Researcher: A phenylalanine on a helix, just past a glycine-rich loop, is the landmark of this site on a bacterial PTS EIIB type-3 domain-containing protein.

The target sequence is: MKTLLVCAGGFSTTMMMEAMKKVVKGSEKLAIEDYPMEAIGVDKLERYIDEYDVILVGPQLSHKYEYIAQEAKKRRKPTVLLTSDIYGSMDGSTVMKQAILAYRKNQQSKS

The starting antibody Fv is: VH: EVQLVESGAEVKKPGSSVKVSCKASGYNFRLYAVHWVRQAPGQGLEWMGGILAKYDLAYYAQKFQGRVTITADESTSTAYMELSSLRSEDTAVYYCARQSFGPPSGFDVWGQGTTVTVSS VL: QSALTQPASVSGSLGQSVTISCTGTSSDVNEDSEWSWYQQHPGKAPNLMIYEDTRASGVSNRFSGSKSGNTASLTISGLQAEDEADYYCSSENLESGIVFGGGTKLTVL

Folding the sequences together gives this model.
């Protein structure tokens, strides 16, 4: 499951990505090689989105969520808008649960 | 009342190291980042790096990568910045600052600053 | 030096308005970047004034922030003597981490 995090911040984005990686590395059920992750700005979305399975959107970009969701929908990819509480606490566990749930729900959608 | 209190002024020789402490009080230390920002005499603000104690994760400005080490001790609610291989250009006031990640985000609480003087 | 460009100085008369600009010079500092403004009086630590268009707690409504494209602006209306200080913009982006502008000295005439 390849995860793309669309964010605006550098430090906060780096902390969020490391929190997510720590959750996968600490899991008995998940292997880090099966969960590659990348973070980009929204200006790079259309160039990178095709290579990823799940799109996560930082709360700082909530005003651009409709655009991001529409680009992902064209490519039949799920999106998750992260809340300020989850992002502000760097809750890697909840983020990964939401990402995996969105991915599996999208896989159930037969097309 | 949220406070950051820094250690006292230091005079150092070139080639040595300095370690500045930043003791936090009045909030949950592990949930907020602590950043280090310096200001040379008559100059602007320069971000050096920051740490989030919850995950023991530090991130450094590229200019300082390899010379700065930022750590946190949750048991004492204290952040540390160590700058090695000191030069005269490192003479500055060193601030610690807290970052909230929620709105409004930014450096909302600052320490009083620690003057570090590097001279022969 | 900085990816954020500010004028070195601005001045305004008591009771007037002044605007301080801050312009990003890289692809990583753009209209989606989050901006903040700090005020620093001589010999004192900086104070957070504005994050985006939101004032920090206890900051006068004479201070407002805006942005357009890769330029953020701090506007101070009804200038008072105590507004004479240095002002720094800051932004967070994916490649640089956190950056500060070079600072603007505000002189109140």
């Amino acid at each position: 499951m390849k995860t793309l995090l669309v964010c605006a911040g550098g430090f906060s984005t780096t902390m969020m990505m490391e929190a997510m990686k720590k959750v996968v590395k600490g899991s008995e059920k998940l292997a880090i090689e099966d969960y590659p992750m990348e973070a980009i700005g929204v200006d790079k979305l259309e160039r990178y989105i095709d290579e990823y399975d799940v799109i996560l959107v930082g709360p700082q970009l909530s005003h651009k969520y409709e655009y991001i969701a529409q680009e992902a929908k064209k490519r039949r990819k799920p999106t998750v808008l992260l809340t300020s509480d989850i992002y502000g606490s760097m809750d890697g566990s909840t983020v990964m649960k939401q990402a995996i749930l969105a991915y599996r729900k999208n896989q159930q959608s037969k097309s | 009342e949220v406070q950051l209190v820094e250690s006292g002024a230091e005079v150092k020789k070139p080639g040595s190291s300095v370690k500045v402490s930043c003791k936090a009080s009045g909030y949950n230390f592990r949930l907020y980042a602590v950043h280090w920002v310096r200001q040379a005499p008559g100059q602007g603000l320069e971000w050096m790096g920051g740490i989030l104690a919850k995950y023991d994760l530090a991130y450094y400005a590229q200019k300082f990568q390899g010379r700065v080490t930022i750590t946190a001790d949750e048991s004492t609610s204290t952040a540390y910045m160590e700058l090695s291989s000191l030069r005269s250009e490192d003479t500055a006031v060193y601030y610690c600052a807290r970052q909230s990640f929620g709105p409004p985000s930014g450096f909302d609480v600052w320490g009083q600053g620690t003057t570090v003087t590097v001279s022969s | 030096q900085s990816a954020l460009t500010q004028p070195a100085s601005v001045s305004g008369s008591l009771g007037q308005s002044v605007t301080i600009s801050c312009t990003g010079t890289s692809s990583d500092v753009n209209e989606d970047s989050e901006w903040s403004w700090y005020q620093q009086h001589p010999g004192k630590a900086p104070n957070l004034m504005i994050y985006e268009d939101t004032r920090a707690s206890g900051v006068s409504n004479r201070f407002s922030g805006s942005k357009s494209g890769n330029t953020a602006s701090l506007t101070i209306s009804g200038l008072q003597a105590e507004d004479e200080a240095d002002y720094y913009c800051s932004s967070e982006n994916l490649e640089s981490g956190i950056v500060f502008g070079g600072g603007t000295k505000l002189t109140v005439l």

Modeller: That is target Phe11, numbering sequentially along each chain rather than by an antibody scheme. Binder residues carry VH or VL, and all others are the target's. The structures and binding effects here are computed estimates that only experiments could confirm.

Researcher: Rate VL Ile98→Thr as a modification to binding.

Modeller: Neutral, most likely. The CDR-L3 isoleucine rests against Phe11, while the smaller, polar threonine makes no steady contact. That contact seems dispensable, but the starting design remains the running best.

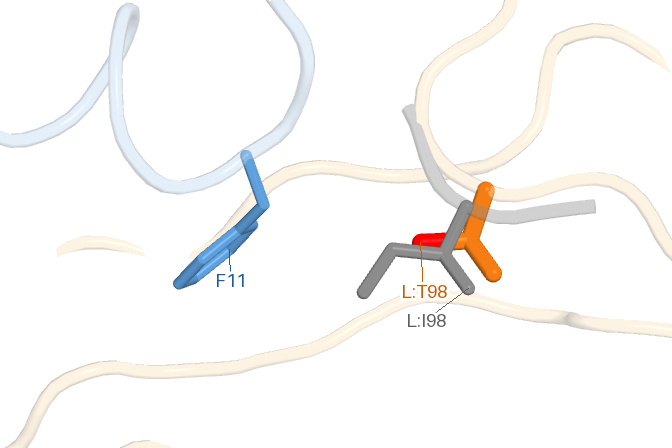
VL Ile98→Thr is shown by target Phe11, with the old side chain gray, the new one orange and the target residue blue. Here and below, any dashes link polar atoms that lie close in one sampled model; the discussion ignores those that don't recur across predictions.

Researcher: True or false: with VL Asp28→Glu/Glu31→Thr, it no longer binds as well as the running best.

Modeller: False; it is predicted to bind about as well. In CDR-L1, position 28 loses a faint contact with Lys44, and position 31 gives up its salt bridge to Lys64. VL Asp32 also pairs with Lys64, which may cushion the loss. Neither edit is kept.

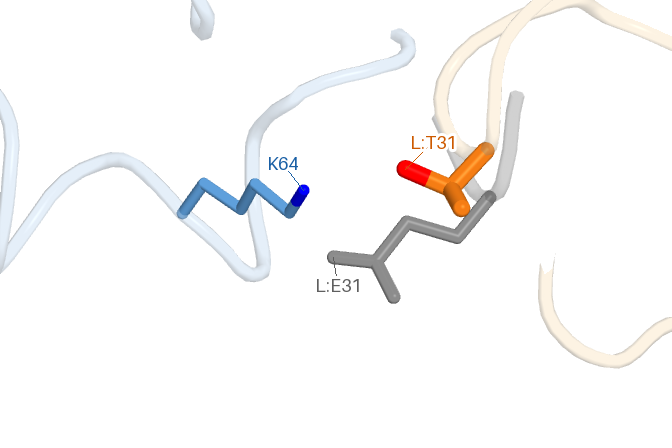
VL Glu31→Thr is shown with target Lys64.

Researcher: Does VH Leu52→Val undermine what the running best already does well?

Modeller: No, it is expected to keep pace. The shorter CDR-H2 side chain still reaches Met15 but loses Met90, while VH Tyr59 gains contact with Gly10. With no clear advantage for valine, leucine stays.

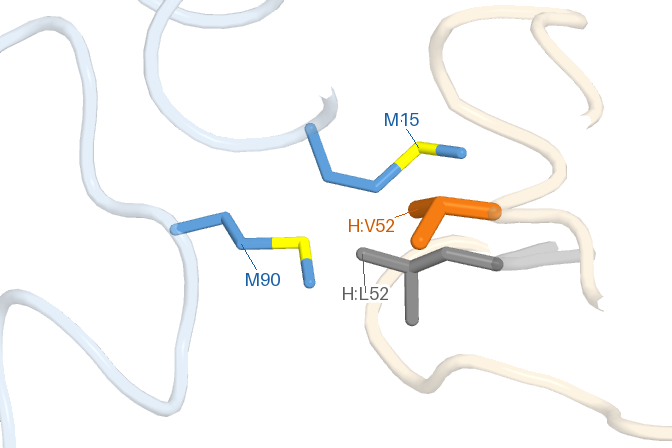
VH Leu52→Val is shown with target Met15 and Met90.

Researcher: Rate VH Tyr59→Thr/Gln99→Leu.

Modeller: Harmful, most likely, so both are dropped. The CDR-H2 tyrosine lies against Phe11 and Thr14, and the CDR-H3 glutamine grazes Phe11. Losing the ring may matter, but the candidate cannot be placed reliably, and the edits' effects cannot be separated.

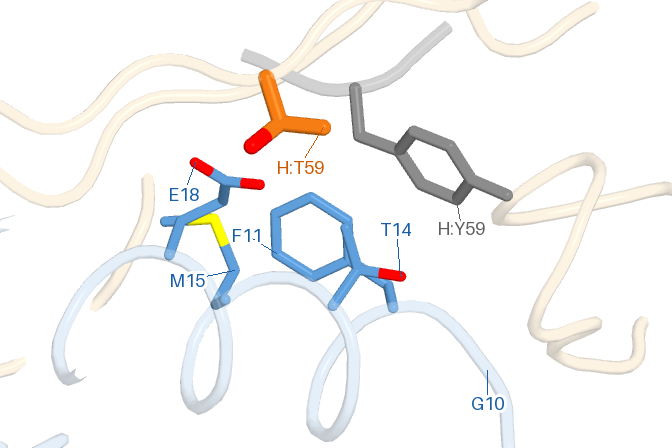
VH Tyr59→Thr is shown near target Phe11, Thr14 and Glu18.

Researcher: True or false: VH Leu57→Ile/Gln99→Phe leaves it binding less well.

Modeller: False; predicted binding improves, and this becomes the running best. In CDR-H2, isoleucine keeps Met15 and Glu18 and adds Lys22. The new phenylalanine settles against Phe11, plausibly a better partner for that ring than polar glutamine. Nearby, VH Gly102 gains a backbone hydrogen bond with Gly88, and VH Pro103 meets Pro59. The credit belongs to the pair.

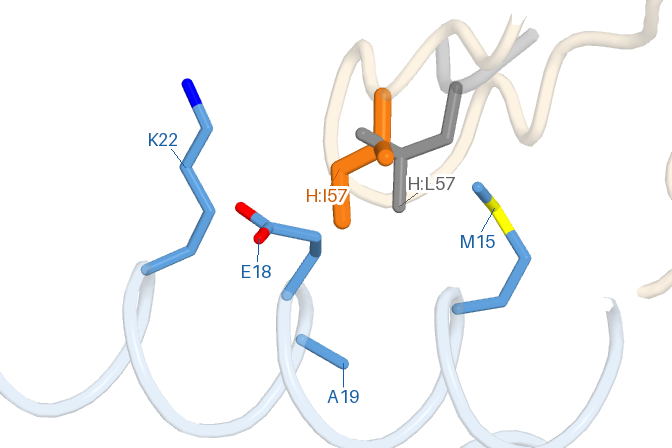
VH Leu57→Ile is shown with target Met15, Glu18, Ala19 and Lys22.

Researcher: Does VL Leu94→Phe undermine that?

Modeller: No, it builds on it in the predictions and is carried forward. The CDR-L3 leucine touches Thr13, whereas phenylalanine spreads across Cys7 to Gly9 and Ala39 to Gly41. These mostly small residues probably leave a surface that suits a broad, flat ring.

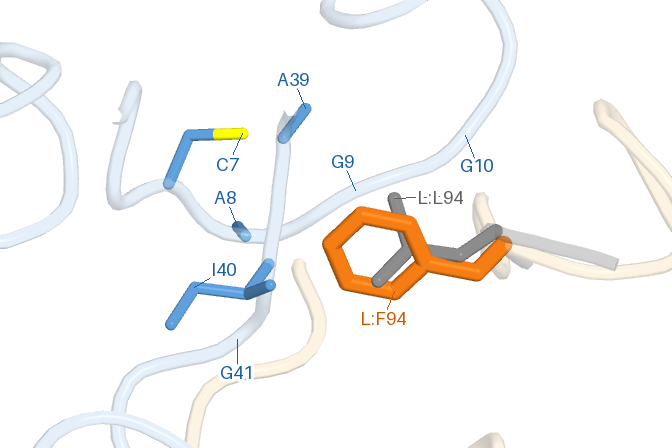
VL Leu94→Phe is shown with target Cys7 to Gly10 and Ala39 to Gly41.

Researcher: How would you rate VH Phe101→Ile?

Modeller: Very harmful, most likely, so phenylalanine stays. This CDR-H3 ring contacts Phe11, Ser12, Met15, Gly88 and Met90. No trustworthy bound structure emerges with isoleucine, whose branched shape may fit that space poorly.

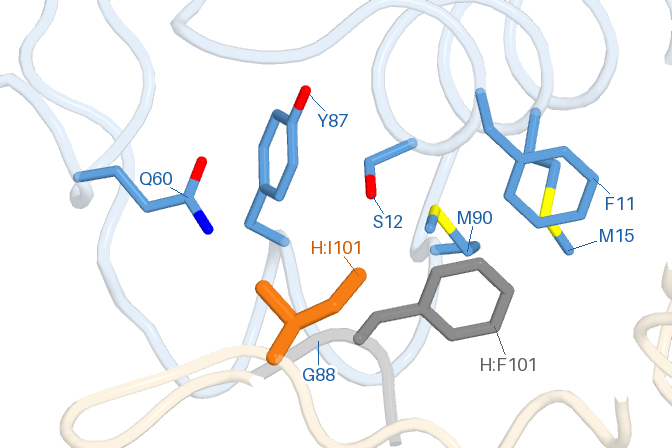
VH Phe101→Ile is shown among target Phe11, Ser12, Met15, Gly88 and Met90.

Researcher: True or false: with VH Gly102→Asn, it falls short of the running best.

Modeller: True, it is predicted to bind less well, and glycine stays. Glycine skims Ser84, Tyr87 and Gly88. Asparagine presses against Gly88, but VH Phe99 loses Phe11 and VH Pro103 loses Pro59, suggesting that the added side chain shifts CDR-H3.

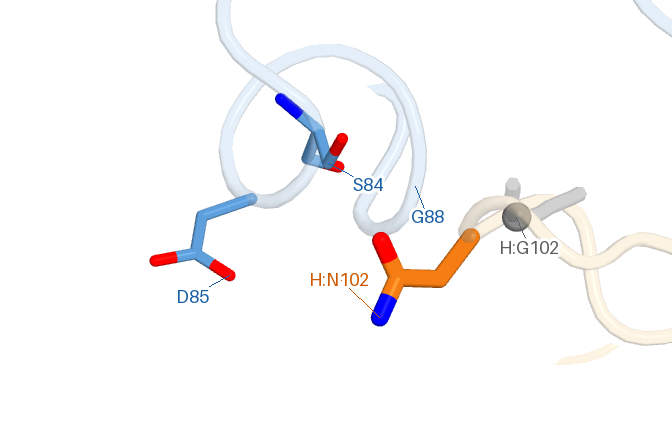
VH Gly102→Asn is shown with target Ser84, Asp85 and Gly88.

Researcher: Does VH Phe101→Tyr undermine the running best?

Modeller: Yes, it severely undermines predicted binding and is discarded. Tyrosine keeps Ser12, Gly88 and Met90 but loses Phe11 and Met15. VH Ala33 and VH Phe99 also part from Phe11, although VH Trp47 and VL Glu92 now meet it. Accommodating the hydroxyl seems to rearrange this largely nonpolar cluster.

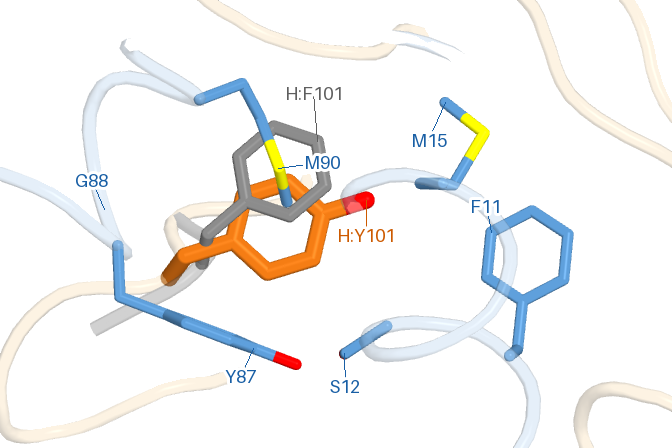
VH Phe101→Tyr is shown among target Phe11, Ser12, Met15, Gly88 and Met90.

Researcher: Rate VH Phe101→Leu as a change to binding.

Modeller: Very harmful, most likely, and it is not kept. Leucine leaves the binder's placement uncertain, so its contacts are unknown. Alongside isoleucine and tyrosine, it suggests that the space between Phe11, Met15 and Met90 needs a side chain both flat and wholly nonpolar.

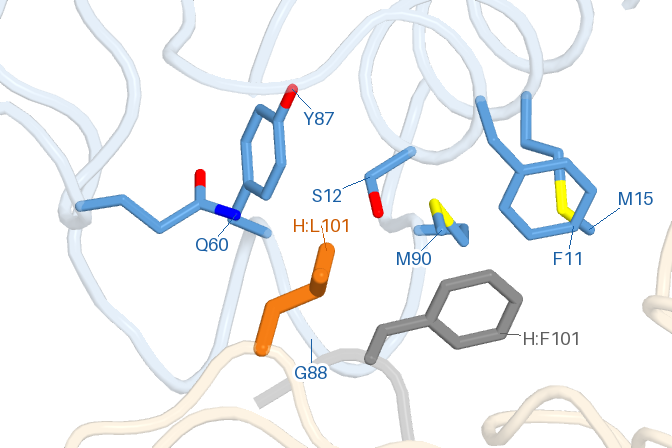
VH Phe101→Leu is shown among target Phe11, Ser12, Met15, Gly88 and Met90.

Researcher: True or false: with VH Tyr55→Leu, it no longer binds as well.

Modeller: False; it is modelled to bind better, making it the running best. The CDR-H2 tyrosine touches Ala19, Lys22 and Met90, with hydrogen bonds to Lys22 and the backbones of Met90 and Gly92. Leucine instead lies along the helix at Met15, Glu18 and Ala19, while VH Lys54 picks up a hydrogen bond to the Met90 backbone. A closer fit to the helix may outweigh the lost bonds.

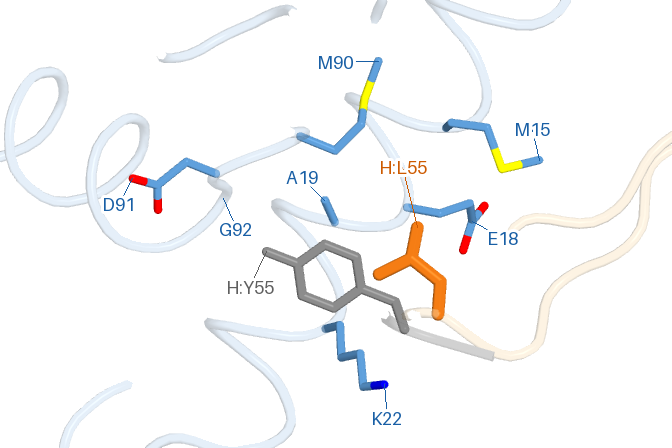
VH Tyr55→Leu is shown with target Met15, Glu18, Ala19, Lys22 and Met90.

Researcher: Does VH Tyr59→Arg undermine what that candidate does well?

Modeller: No, its computed binding keeps pace, and tyrosine stays. Arginine preserves the contacts with Phe11 and Thr14 and adds a salt bridge to Glu18. The cost of drawing those charges away from water may cancel the gain.

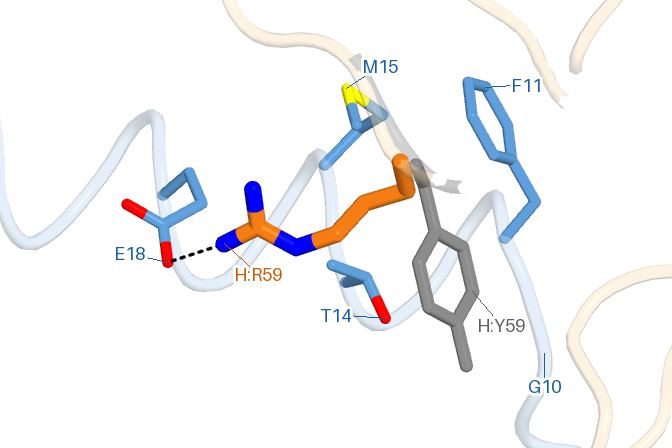
VH Tyr59→Arg is shown near target Phe11, Thr14 and Glu18.

Researcher: How does VL Phe94→Val rate?

Modeller: Harmful, most likely, so the ring is retained. Phenylalanine covers Ala8, Gly9, Ala39 and Ile40, whereas valine only brushes Gly10. As with leucine, a smaller side chain apparently cannot span this patch.

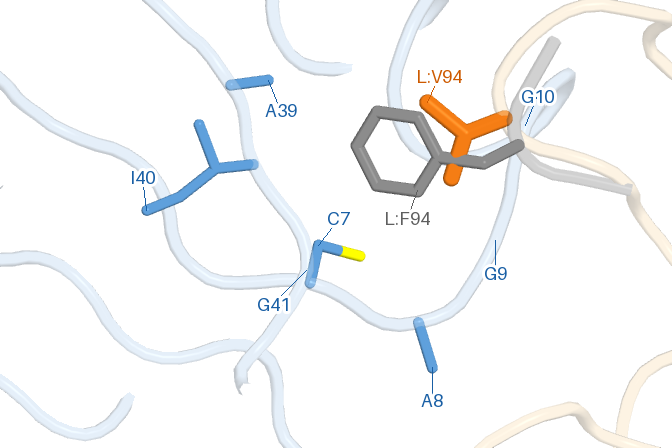
VL Phe94→Val is shown with target Cys7 to Gly10 and Ala39 to Gly41.

Researcher: True or false: with VH Leu52→Gly/Phe99→Val, it no longer matches the running best.

Modeller: True, it is expected to bind far less well, and neither edit survives. The edits remove the side chain touching Met15 and Met90 and shrink one touching Phe11. That probably hollows out the interface, but there is no dependable structure, and neither edit can be blamed alone.

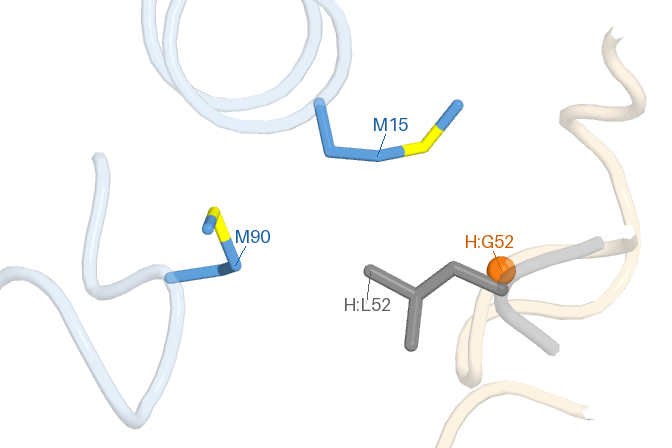
VH Leu52→Gly is shown with target Met15 and Met90, with the candidate laid onto the earlier design's pose.

Researcher: Does VH Ala33→Tyr undermine the running best?

Modeller: Yes, predicted binding drops sharply, so alanine stays. Its methyl group in CDR-H1 already meets Phe11, and tyrosine probably has no room. That remains an inference, since no reliable bound arrangement emerges.

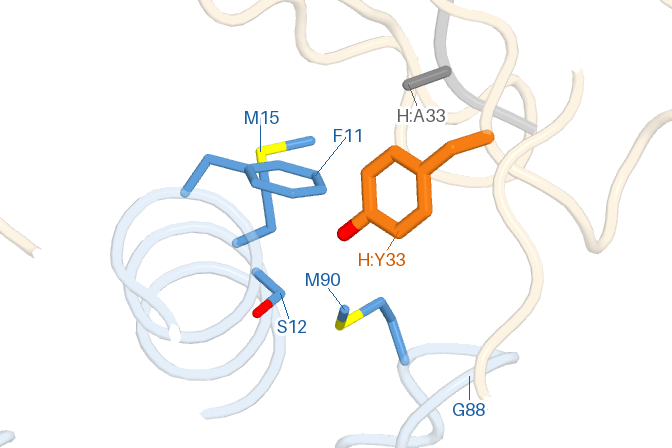
VH Ala33→Tyr is shown near target Phe11, Met15 and Met90.

Researcher: Which candidate is best overall?

Modeller: The one combining VH Tyr55→Leu/Leu57→Ile/Gln99→Phe with VL Leu94→Phe. It is predicted to bind far better than the start, with a confidently modelled interface.

Its sequence is: VH: EVQLVESGAEVKKPGSSVKVSCKASGYNFRLYAVHWVRQAPGQGLEWMGGILAKLDIAYYAQKFQGRVTITADESTSTAYMELSSLRSEDTAVYYCARFSFGPPSGFDVWGQGTTVTVSS VL: QSALTQPASVSGSLGQSVTISCTGTSSDVNEDSEWSWYQQHPGKAPNLMIYEDTRASGVSNRFSGSKSGNTASLTISGLQAEDEADYYCSSENFESGIVFGGGTKLTVL

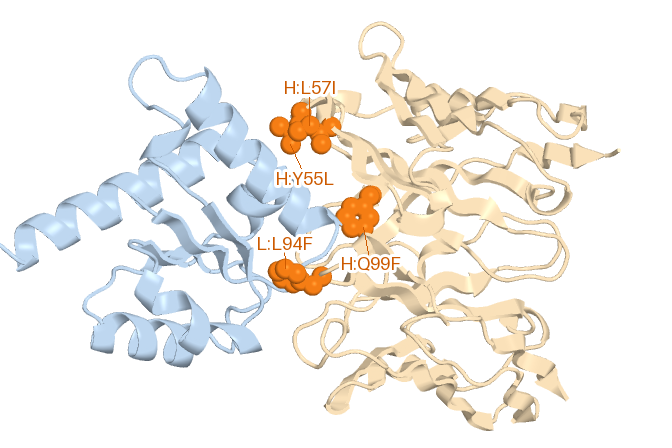
The final complex is shown with the target pale blue, the binder pale orange and the side chains that differ from the start as orange spheres.

Researcher: What does this target want from a binder?

Modeller: The predictions favor a snug, largely nonpolar enclosure for Phe11: phenylalanine at VH 101, a small residue at VH 33, and tyrosine or arginine at VH 59. VH Phe99 joins it, though its benefit appears only together with VH Ile57. They also favor aliphatic side chains at VH 52 and 55 against Met15, a broad ring at VL 94, and glycine at VH 102. VL Glu92 hydrogen-bonds to Ser12 and the Phe11 backbone, and VL Asp32 pairs with Lys64, but no candidate tests either position.

The predictions argue against bulk at VH 33, even close substitutes at VH 101, and shrinking VH 52 and 99 together. Adding or removing a salt bridge changes little in these candidates, so shape and nonpolar fit appear to deserve attention first.